# A nanobody against the helix and strands of HapK

The nanobody in this study covered a surface of HapK, a REDY-like protein from Actinomycetes, where a short helix lay beside β-strands. Nonpolar side chains there offered a patch for packing, while acidic groups and exposed backbone offered polar partners. All structures and changes in binding described here were computed from predicted interfaces, and none was measured.

Target sequence: MLRAVYVRTLKPGVTDEQFIEAWMPPGTTLDSYPARVSISHSLTDERQVISVFEVDIPAEHLADALPGLVHPDSAQRLSEVVESTQLEAVYEEATSFGKPHQSGFVSPPTRS

Starting nanobody: EVQLVESGGGLVQPGGSLTLSCAASGSTFNILVMAWYRQAPGKKRELVAGIISLGRTNYMDSVKGRFTISRDNAKNSVYLQMNSLRAEDTAVYYCAAVQLPPAEFTGYWGQGTLVTVSS

A model of the two together, with the target as the first chain:
């Protein structure tokens, strides 16, 4: 399991939809996207977001997988919605444990 | 941008050896992965071997023990030493790289180099 992690400040007034559209590959929908993605908003900075891409492939396979994960023009398109990037990194999962996302907490509805 | 140039392909007899080279040029910062893929006629492209920037390697099962991938980070180059070659290793071999730019992943592919293993 790879996790690609991005911490970004969005430009003023940018919606989650506009942000997602910047990197989403052509012809791909939220339902058809080949990886799990979470986008989380900072509770202290209204324009800061964390994006986490969970891609269940070895790092060595990334080159073949990229056309299904990112828009070919994502660099230019993201420059139109992102003010700055504070982190971009790729991690391999070493271990995971604990309750699944639908655990014993009263889980809130999916946020956007 | 990054350009990848492969070299070292050719005709070799079964049991023979060949070394492929791939040089990356251009804006070569933060190359996370370099890899060799191959595609035989009528078949899907497949990963042969990969190496991450920290030096960890991975191989497809059929080449393990026969092929060795290596990387020279100072030259931004990757090499594939192929030993004990078999007819089924005949394919176009492609170099690929994944760069981690400030905004998103970017992938690059070379033009390919033909390896023919034939008596």
């Amino acid at each position: 399991m790879l996790r690609a992690v991005y911490v970004r400040t969005l430009k003023p007034g940018v919606t989650d939809e506009q942000f997602i559209e910047a990197w989403m590959p052509p012809g791909t929908t939220l339902d058809s996207y080949p990886a799990r993605v979470s986008i989380s908003h900072s509770l202290t900075d209204e324009r800061q977001v964390i994006s986490v891409f969970e891609v269940d492939i070895p790092a060595e396979h990334l080159a073949d997988a990229l056309p299904g994960l990112v828009h070919p023009d994502s660099a230019q398109r993201l420059s139109e919605v992102v003010e700055s990037t504070q982190l971009e990194a790729v991690y391999e999962e070493a271990t995971s444990f604990g309750k699944p996302h639908q655990s014993g907490f009263v889980s809130p509805p999916t946020r956007s | 941008e990054v350009q990848l140039v492969e070299s070292g392909g050719g005709l070799v007899q079964p049991g023979g050896s060949l070394t492929l080279s791939c040089a990356a040029s251009g804006s070569t910062f933060n190359i996370l992965v370099m890899a060799w893929y191959r595609q035989a006629p009528g078949k899907k492209r497949e990963l042969v071997a990969g190496i991450i920037s920290l030096g960890r390697t991975n191989y497809m099962d059929s080449v393990k023990g026969r092929f060795t991938i290596s990387r020279d980070n100072a030259k931004n180059s990757v090499y594939l030493q192929m030993n004990s070659l078999r007819a089924e290793d005949t394919a176009v071999y492609y170099c690929a790289a994944v760069q981690l730019p400030p905004a998103e992943f970017t992938g690059y592919w070379g033009q390919g180099t033909l390896v023919t293993v034939s008596s």

Numbering runs sequentially along each chain and follows no antibody scheme. In the starting model, binder V33, L47 and N58 gathered around target E60, whose backbone was hydrogen bonded to binder Y37. Binder R56 formed salt bridges with target E60 and E92, as did binder R45 with target D64. CDR3, the third antigen-binding loop, stretched from target L66 on the helix to R8, E88 and V90 on the strands. Each trial was built on and compared with the baseline, the best design up to that point.

## Trial 1: G50Y/N58G

The CDR2 pair G50Y/N58G ranked far worse than the starting design. The tyrosine pressed against target E60, while glycine 58 gave up the asparagine's contact there. Binder V33 and R56 also lost their hold on E60, suggesting that the ring crowded an already well-surrounded glutamate. Neither substitution was kept.

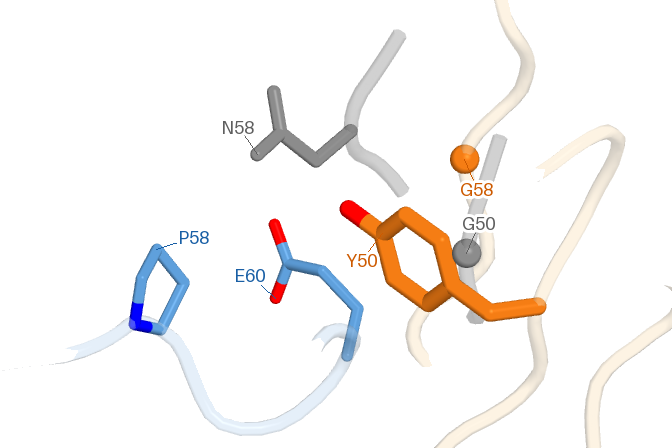
G50Y/N58G beside target P58 and E60, with old side chains in gray, new ones in orange and target residues in blue. The close-ups each come from a single predicted structure, whose polar contacts are dashed; only those that persist from model to model count as bonds in the text.

## Trial 2: P102K/F105L

The calculation favored P102K/F105L, in CDR3, and it became the baseline. Lysine 102 hydrogen bonded to target E88 through its backbone, where proline had only brushed the surface. Leucine 105 retained target L66 and V90 but no longer reached A4, and binder L100 slipped off V90. Either the new bond or an easier fit for the smaller hydrophobe could have outweighed those losses.

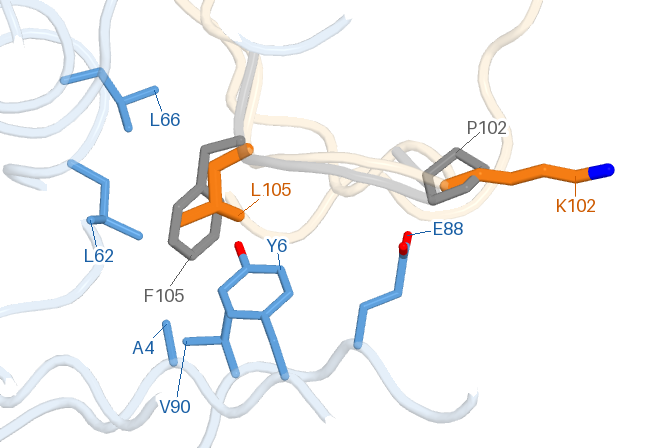
P102K/F105L among target A4, Y6, L62, L66, E88 and V90.

## Trial 3: P101R/L105V

With P101R/L105V the design ranked about the same, and the baseline stood. Arginine 101, like proline, merely grazed target E88 and formed no salt bridge. The shorter valine held target L66 but lost V90, and binder A103 left target A75. This part of CDR3 apparently tolerated somewhat less packing.

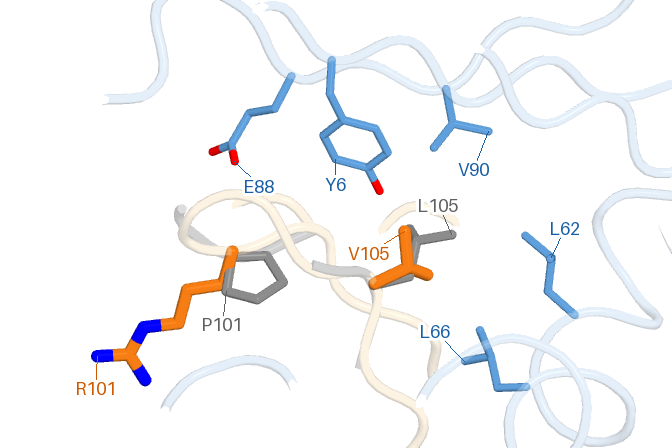
P101R/L105V with target Y6, L62, L66, E88 and V90.

## Trial 4: P101K/K102P/A103S

P101K/K102P/A103S was predicted to bind better and was carried forward. The restored proline traded the backbone hydrogen bond to target E88 for one to R8 and settled against T85 and E88. Serine 103 kept alanine's contacts with target R8 and A75 but lost its bond to E88, while lysine 101 made little contact. The loop may have seated itself better as a whole.

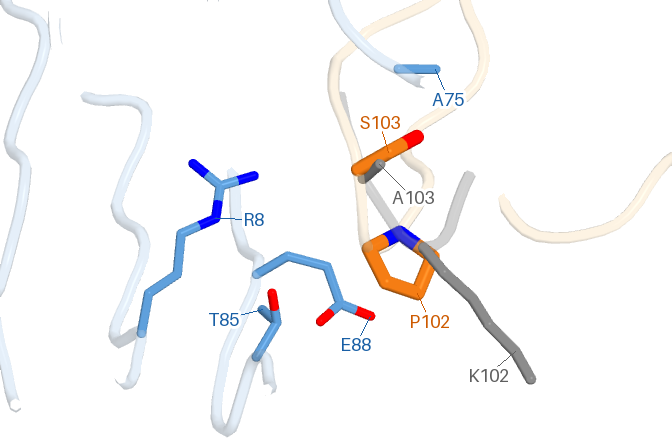
K102P/A103S near target R8, A75, T85 and E88.

## Trial 5: A35S/L100D

A35S/L100D was computed to be unfavorable and was dropped. Serine 35, in CDR1, gained a hydrogen bond to the backbone of target E60. Aspartate 100, however, replaced leucine's packing against target E88 and A89 with a negative charge near E88, and binder P102 lost that residue too. Repulsion and lost packing probably cost more than the bond returned.

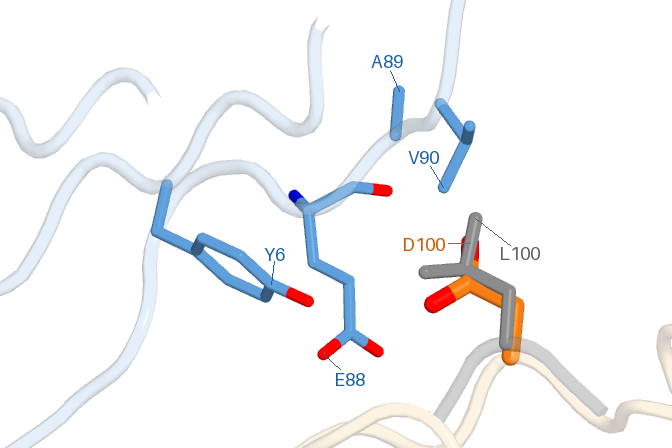
L100D facing target Y6, E88, A89 and V90.

## Trial 6: I52R/P102Y

The I52R/P102Y variant ranked worse and was set aside. Arginine 52 formed salt bridges with target E60 and E92, but binder R56 lost its own to E60, so the gain was partly an exchange. Tyrosine 102 gave up proline's packing and its backbone bond to target R8. Binder S103 found hydrogen bonds to target T85 and E88 while leaving A75, and binder E104 left target V70. The new polar contacts apparently did not repay this rearrangement.

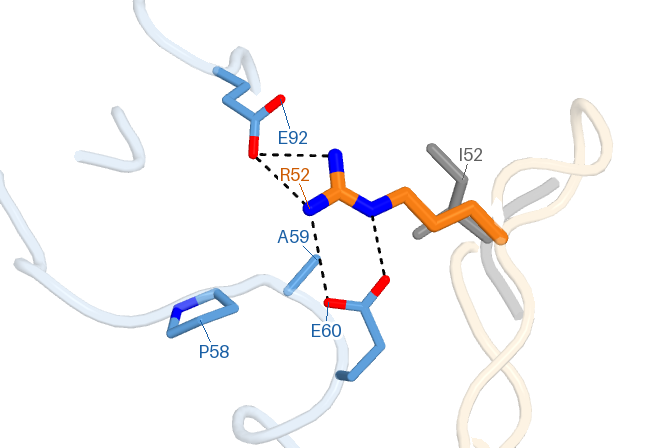
I52R alongside target P58, A59, E60 and E92.

## Trial 7: V33W/L100A

V33W/L100A was strongly disfavored by the calculation and was discarded. No reliable binding position emerged, so new contacts could not be assigned. Valine 33 in CDR1 had rested against target E60, and leucine 100 against E88 and A89. Added bulk at the first site, lost nonpolar surface at the second, or both could have disrupted the fit.

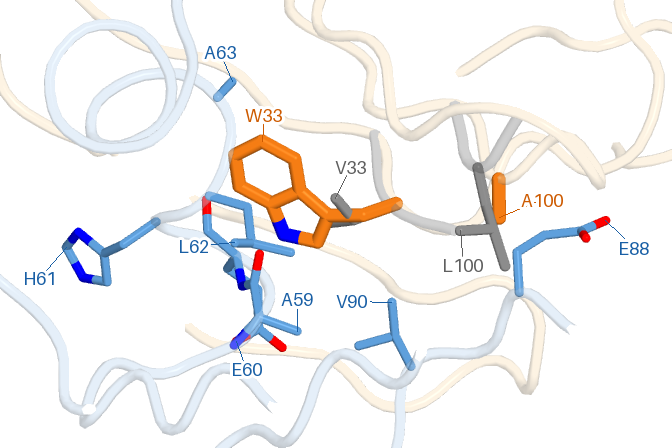
V33W/L100A laid onto the baseline's pose, with target A59 through A63, E88 and V90.

## Trial 8: A96Y/V98W

A96Y/V98W ranked far worse, leaving the baseline in place. This variant, too, could not be placed on the target with confidence. Valine 98 had nestled against target L62, A63 and L66, with alanine 96 just reaching A63. The base of CDR3 plausibly lacked room for large aromatic rings against the helix.

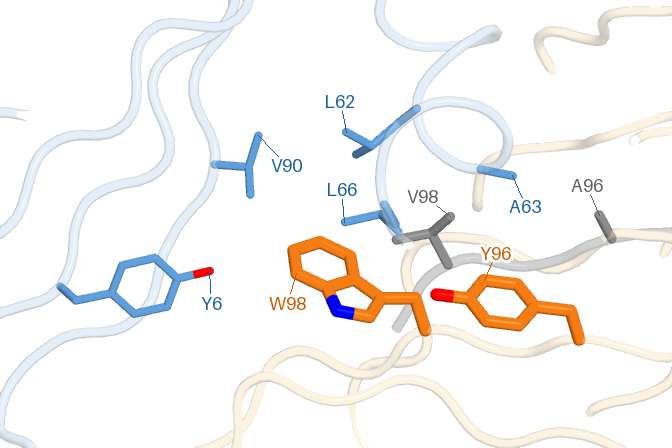
A96Y/V98W with target Y6, L62, A63, L66 and V90.

## Trial 9: A35V/S103D/G107Y

A35V/S103D/G107Y was predicted to bind far worse and was not kept. Each new side chain made contact: valine with target E60, aspartate with T85 in place of A75, and tyrosine with A63, L66 and P67. Yet binder Y37 lost its bond to the E60 backbone, and binder P102 lost target R8 and E88. The added bulk may have displaced more useful interactions.

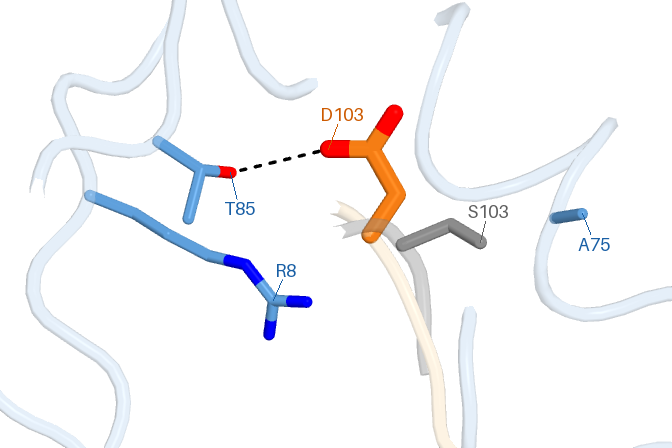
S103D beside target R8, A75 and T85.

## Trial 10: S103G/T106I

The calculation disfavored S103G/T106I, so the baseline remained. Glycine 103 added a backbone bond to target E88 but lost A75, and isoleucine 106 stayed as peripheral as threonine. Binder P102 again let go of target R8 and E88, and binder E104 of V70. Glycine's flexibility may have unsettled the neighboring residues.

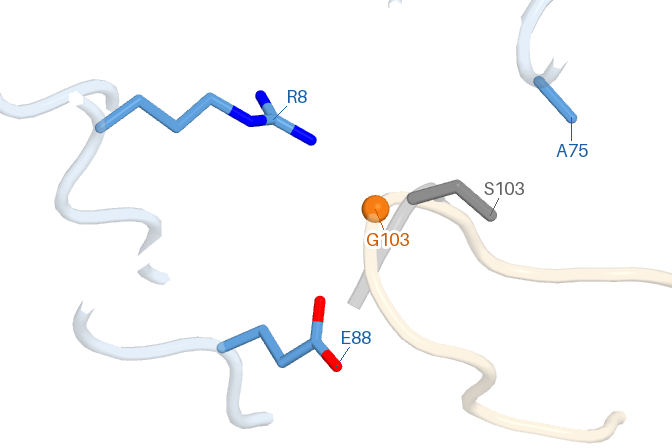
S103G near target R8, A75 and E88.

## Trial 11: I52L/S103A

I52L/S103A ranked worse and was dropped. Leucine 52 leaned on target A59 and E60, which isoleucine had scarcely reached, while alanine 103 preserved serine's backbone bond to target R8 and its packing against A75. These contacts did not explain the decline.

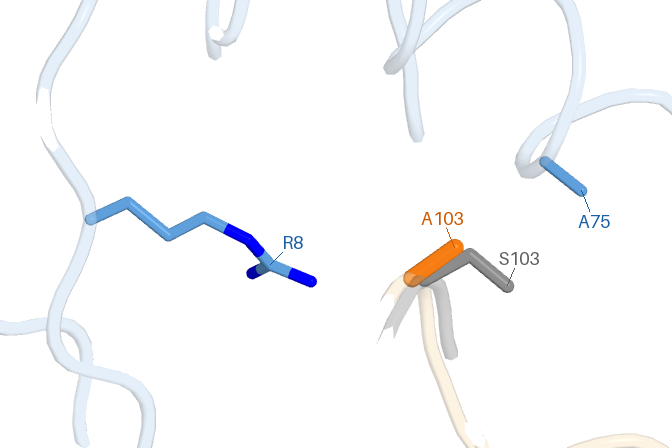
S103A with target R8 and A75.

## Trial 12: S103A/E104A/L105F

S103A/E104A/L105F was computed to be highly unfavorable and went no further. Position 103 kept its contacts, alanine 104 lost glutamate's packing against target V70, and phenylalanine 105 reached target A4 again alongside L66 and V90. As in trial 2, the design with leucine ranked higher, hinting that the rigid ring fitted less comfortably despite its longer reach.

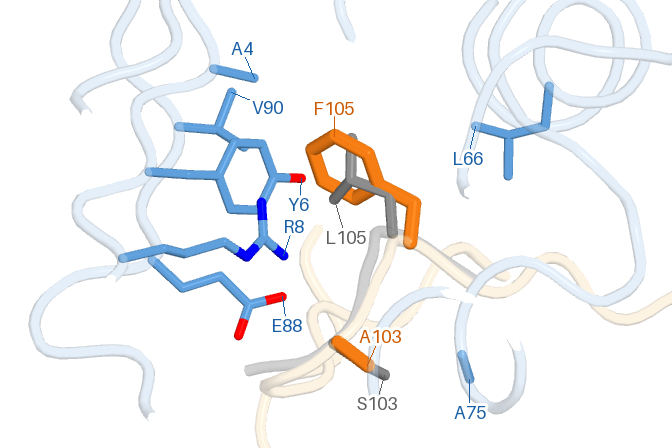
S103A/L105F among target A4, Y6, R8, L66, A75, E88 and V90.

## Trial 13: E104G/G107A

E104G/G107A ranked better and became the baseline. Glycine 104 gave up target V70, but alanine 107 placed a methyl group against target A63, where glycine had offered almost nothing. Binder Y37 also gained packing against A63, and binder L100 against target Y6. Snugger nonpolar contact may have helped, as may removing a negative charge from a binder facing an acidic site.

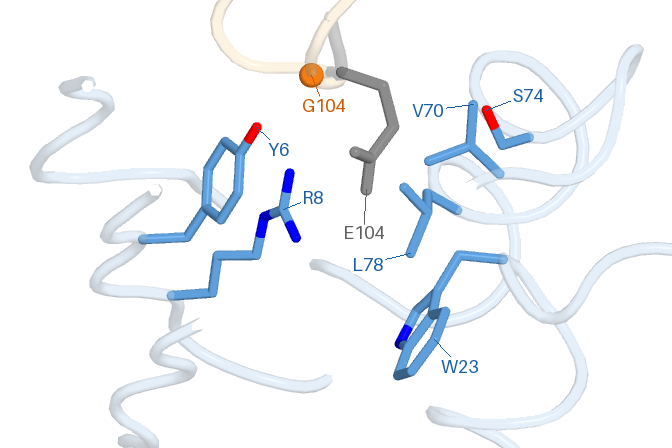
E104G amid target Y6, R8, W23, V70, S74 and L78.

## Trial 14: N58R/L105F

With N58R/L105F the nanobody was predicted to bind far worse, and the baseline held. Arginine 58 added a salt bridge to target E60 and packing against P58, while phenylalanine 105 added A4. These gains offered no explanation, although phenylalanine had now returned in another sharply disfavored variant.

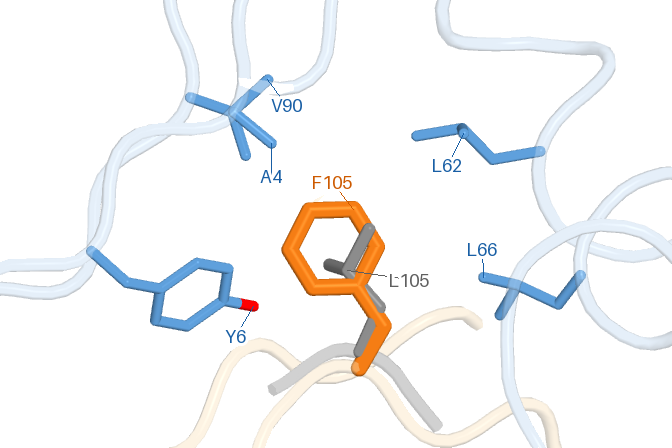
L105F facing target A4, Y6, L62, L66 and V90.

## Trial 15: G50P/R56E/S103N

The calculation strongly disfavored G50P/R56E/S103N, and it was discarded. Glutamate 56 replaced the salt bridges to target E60 and E92 with a like charge near E92. Proline 50 pressed on E60, and asparagine 103 stayed against target A75. Binder N58 and W109 gained helix contacts, but V33 lost its packing and Y37 its bonds to the target backbone. Charge reversal was a likely cost, perhaps compounded by crowding at position 50.

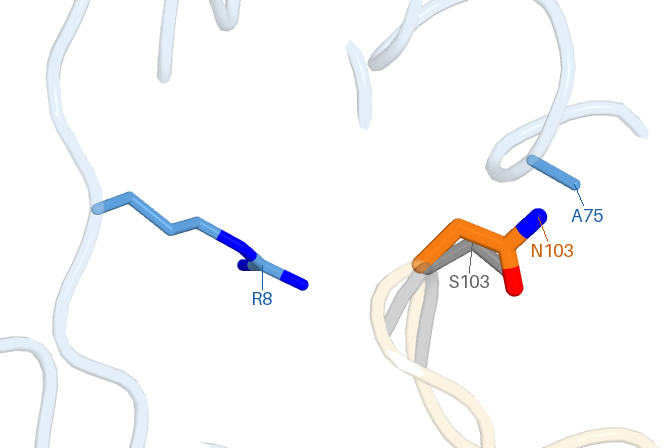
S103N beside target R8 and A75.

## Trial 16: I52V/N58H

I52V/N58H was computed to be roughly neutral and was not adopted. The smaller valine lost the packing against target E60 that isoleucine made in this baseline, while histidine 58 kept its own packing there and added a hydrogen bond. The effects may have offset each other.

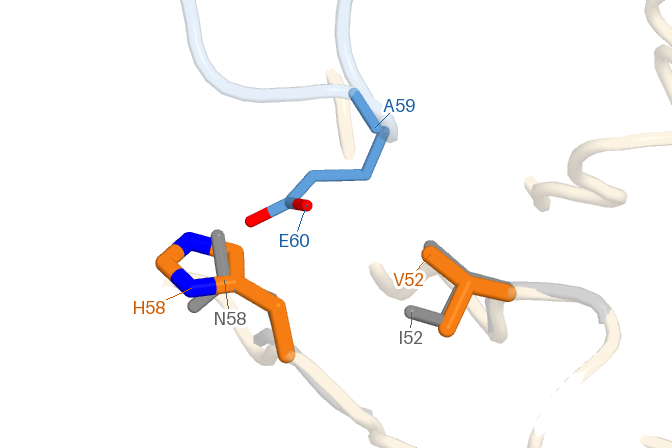
I52V/N58H near target A59 and E60.

## Trial 17: N58R/S103A/T106F

N58R/S103A/T106F ranked about level with the baseline, which stayed. Arginine 58 again paired with target E60, alanine 103 made a backbone bond to R8, and phenylalanine 106 reached A75. Binder V33 gained target A59 as binder L100 lost Y6. The tolerance of N58R here pointed toward L105F as the likelier liability in trial 14, though the other substitutions could have masked a cost.

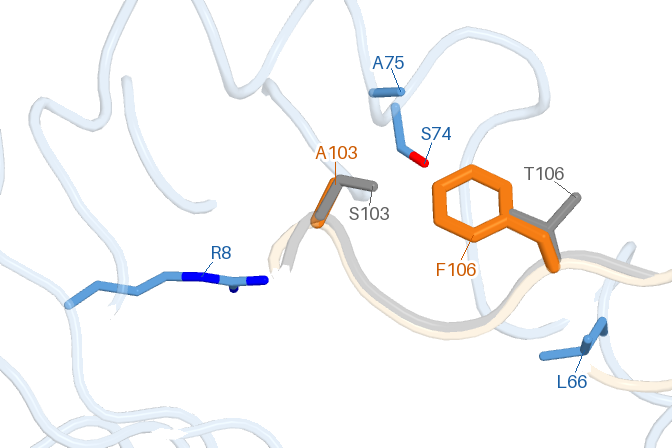
S103A/T106F with target R8, L66, S74 and A75.

## Trial 18: P102H/A107L

P102H/A107L ranked far worse and was not retained. Histidine 102 kept most of proline's contacts, losing a backbone bond to target T85 and gaining a hydrogen bond to E88. Leucine 107 extended from target A63 to P67. Meanwhile, framework Y37 and L47 lost contacts with target E60, and framework R45 lost its salt bridge to D64. Like tyrosine earlier, leucine at 107 may have wedged the framework away from the helix.

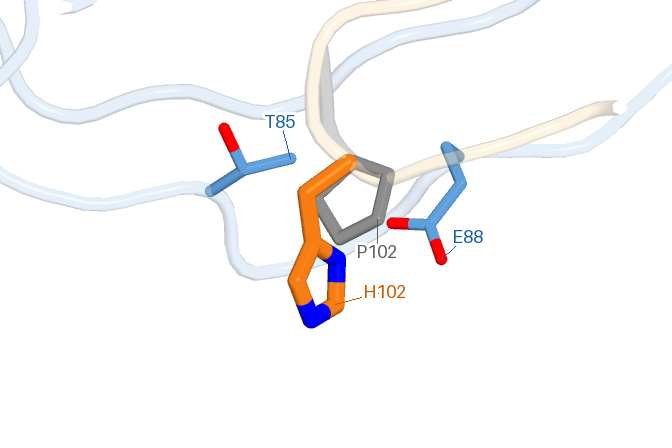
P102H against target T85 and E88.

## The final design

The best design was that of trial 13, which was predicted to bind far better than the start and had a confidently modelled interface. It carried P101K/A103S/E104G/F105L/G107A, all in CDR3.

Final nanobody: EVQLVESGGGLVQPGGSLTLSCAASGSTFNILVMAWYRQAPGKKRELVAGIISLGRTNYMDSVKGRFTISRDNAKNSVYLQMNSLRAEDTAVYYCAAVQLKPSGLTAYWGQGTLVTVSS

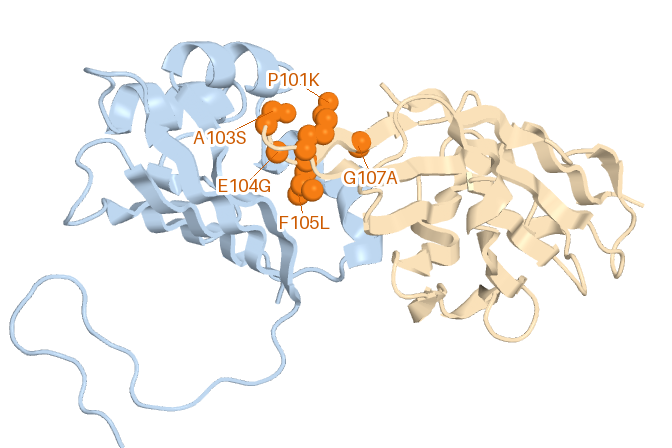
The whole final complex, with the target in pale blue, the binder in pale orange and side chains that differ from the start as orange spheres.

## What the predictions favored at this site

Because substitutions always came in groups, preferences at single positions remained inferences. Around the target's helix, the predictions favored preserving a polar network: binder R56 paired with target E60 and E92, binder R45 with D64, and binder Y37 with the helix backbone. Binder V33, L47, I52 and N58 enclosed E60, and further salt bridges to it brought no net gain.

Nonpolar contact was best supplied mostly by modest aliphatic side chains. Binder V98 covered target L62, A63 and L66, binder L100 and L32 lay on the strands, and binder L105 spanned L66 and V90. Alanine at 107 joined binder W109 against target A63. Proline at 102 gave backbone bonds to target R8 and T85, with a small serine at 103 resting on A75.

The calculation disfavored designs with acidic residues at binder 56 or 100, a replacement for glycine 50, aromatic rings at 33, 96, 98, 102 or 105, or a large side chain at 107. It favored a binder that met the target's acids with well-placed arginines and covered the nonpolar patch without displacing the framework from the helix.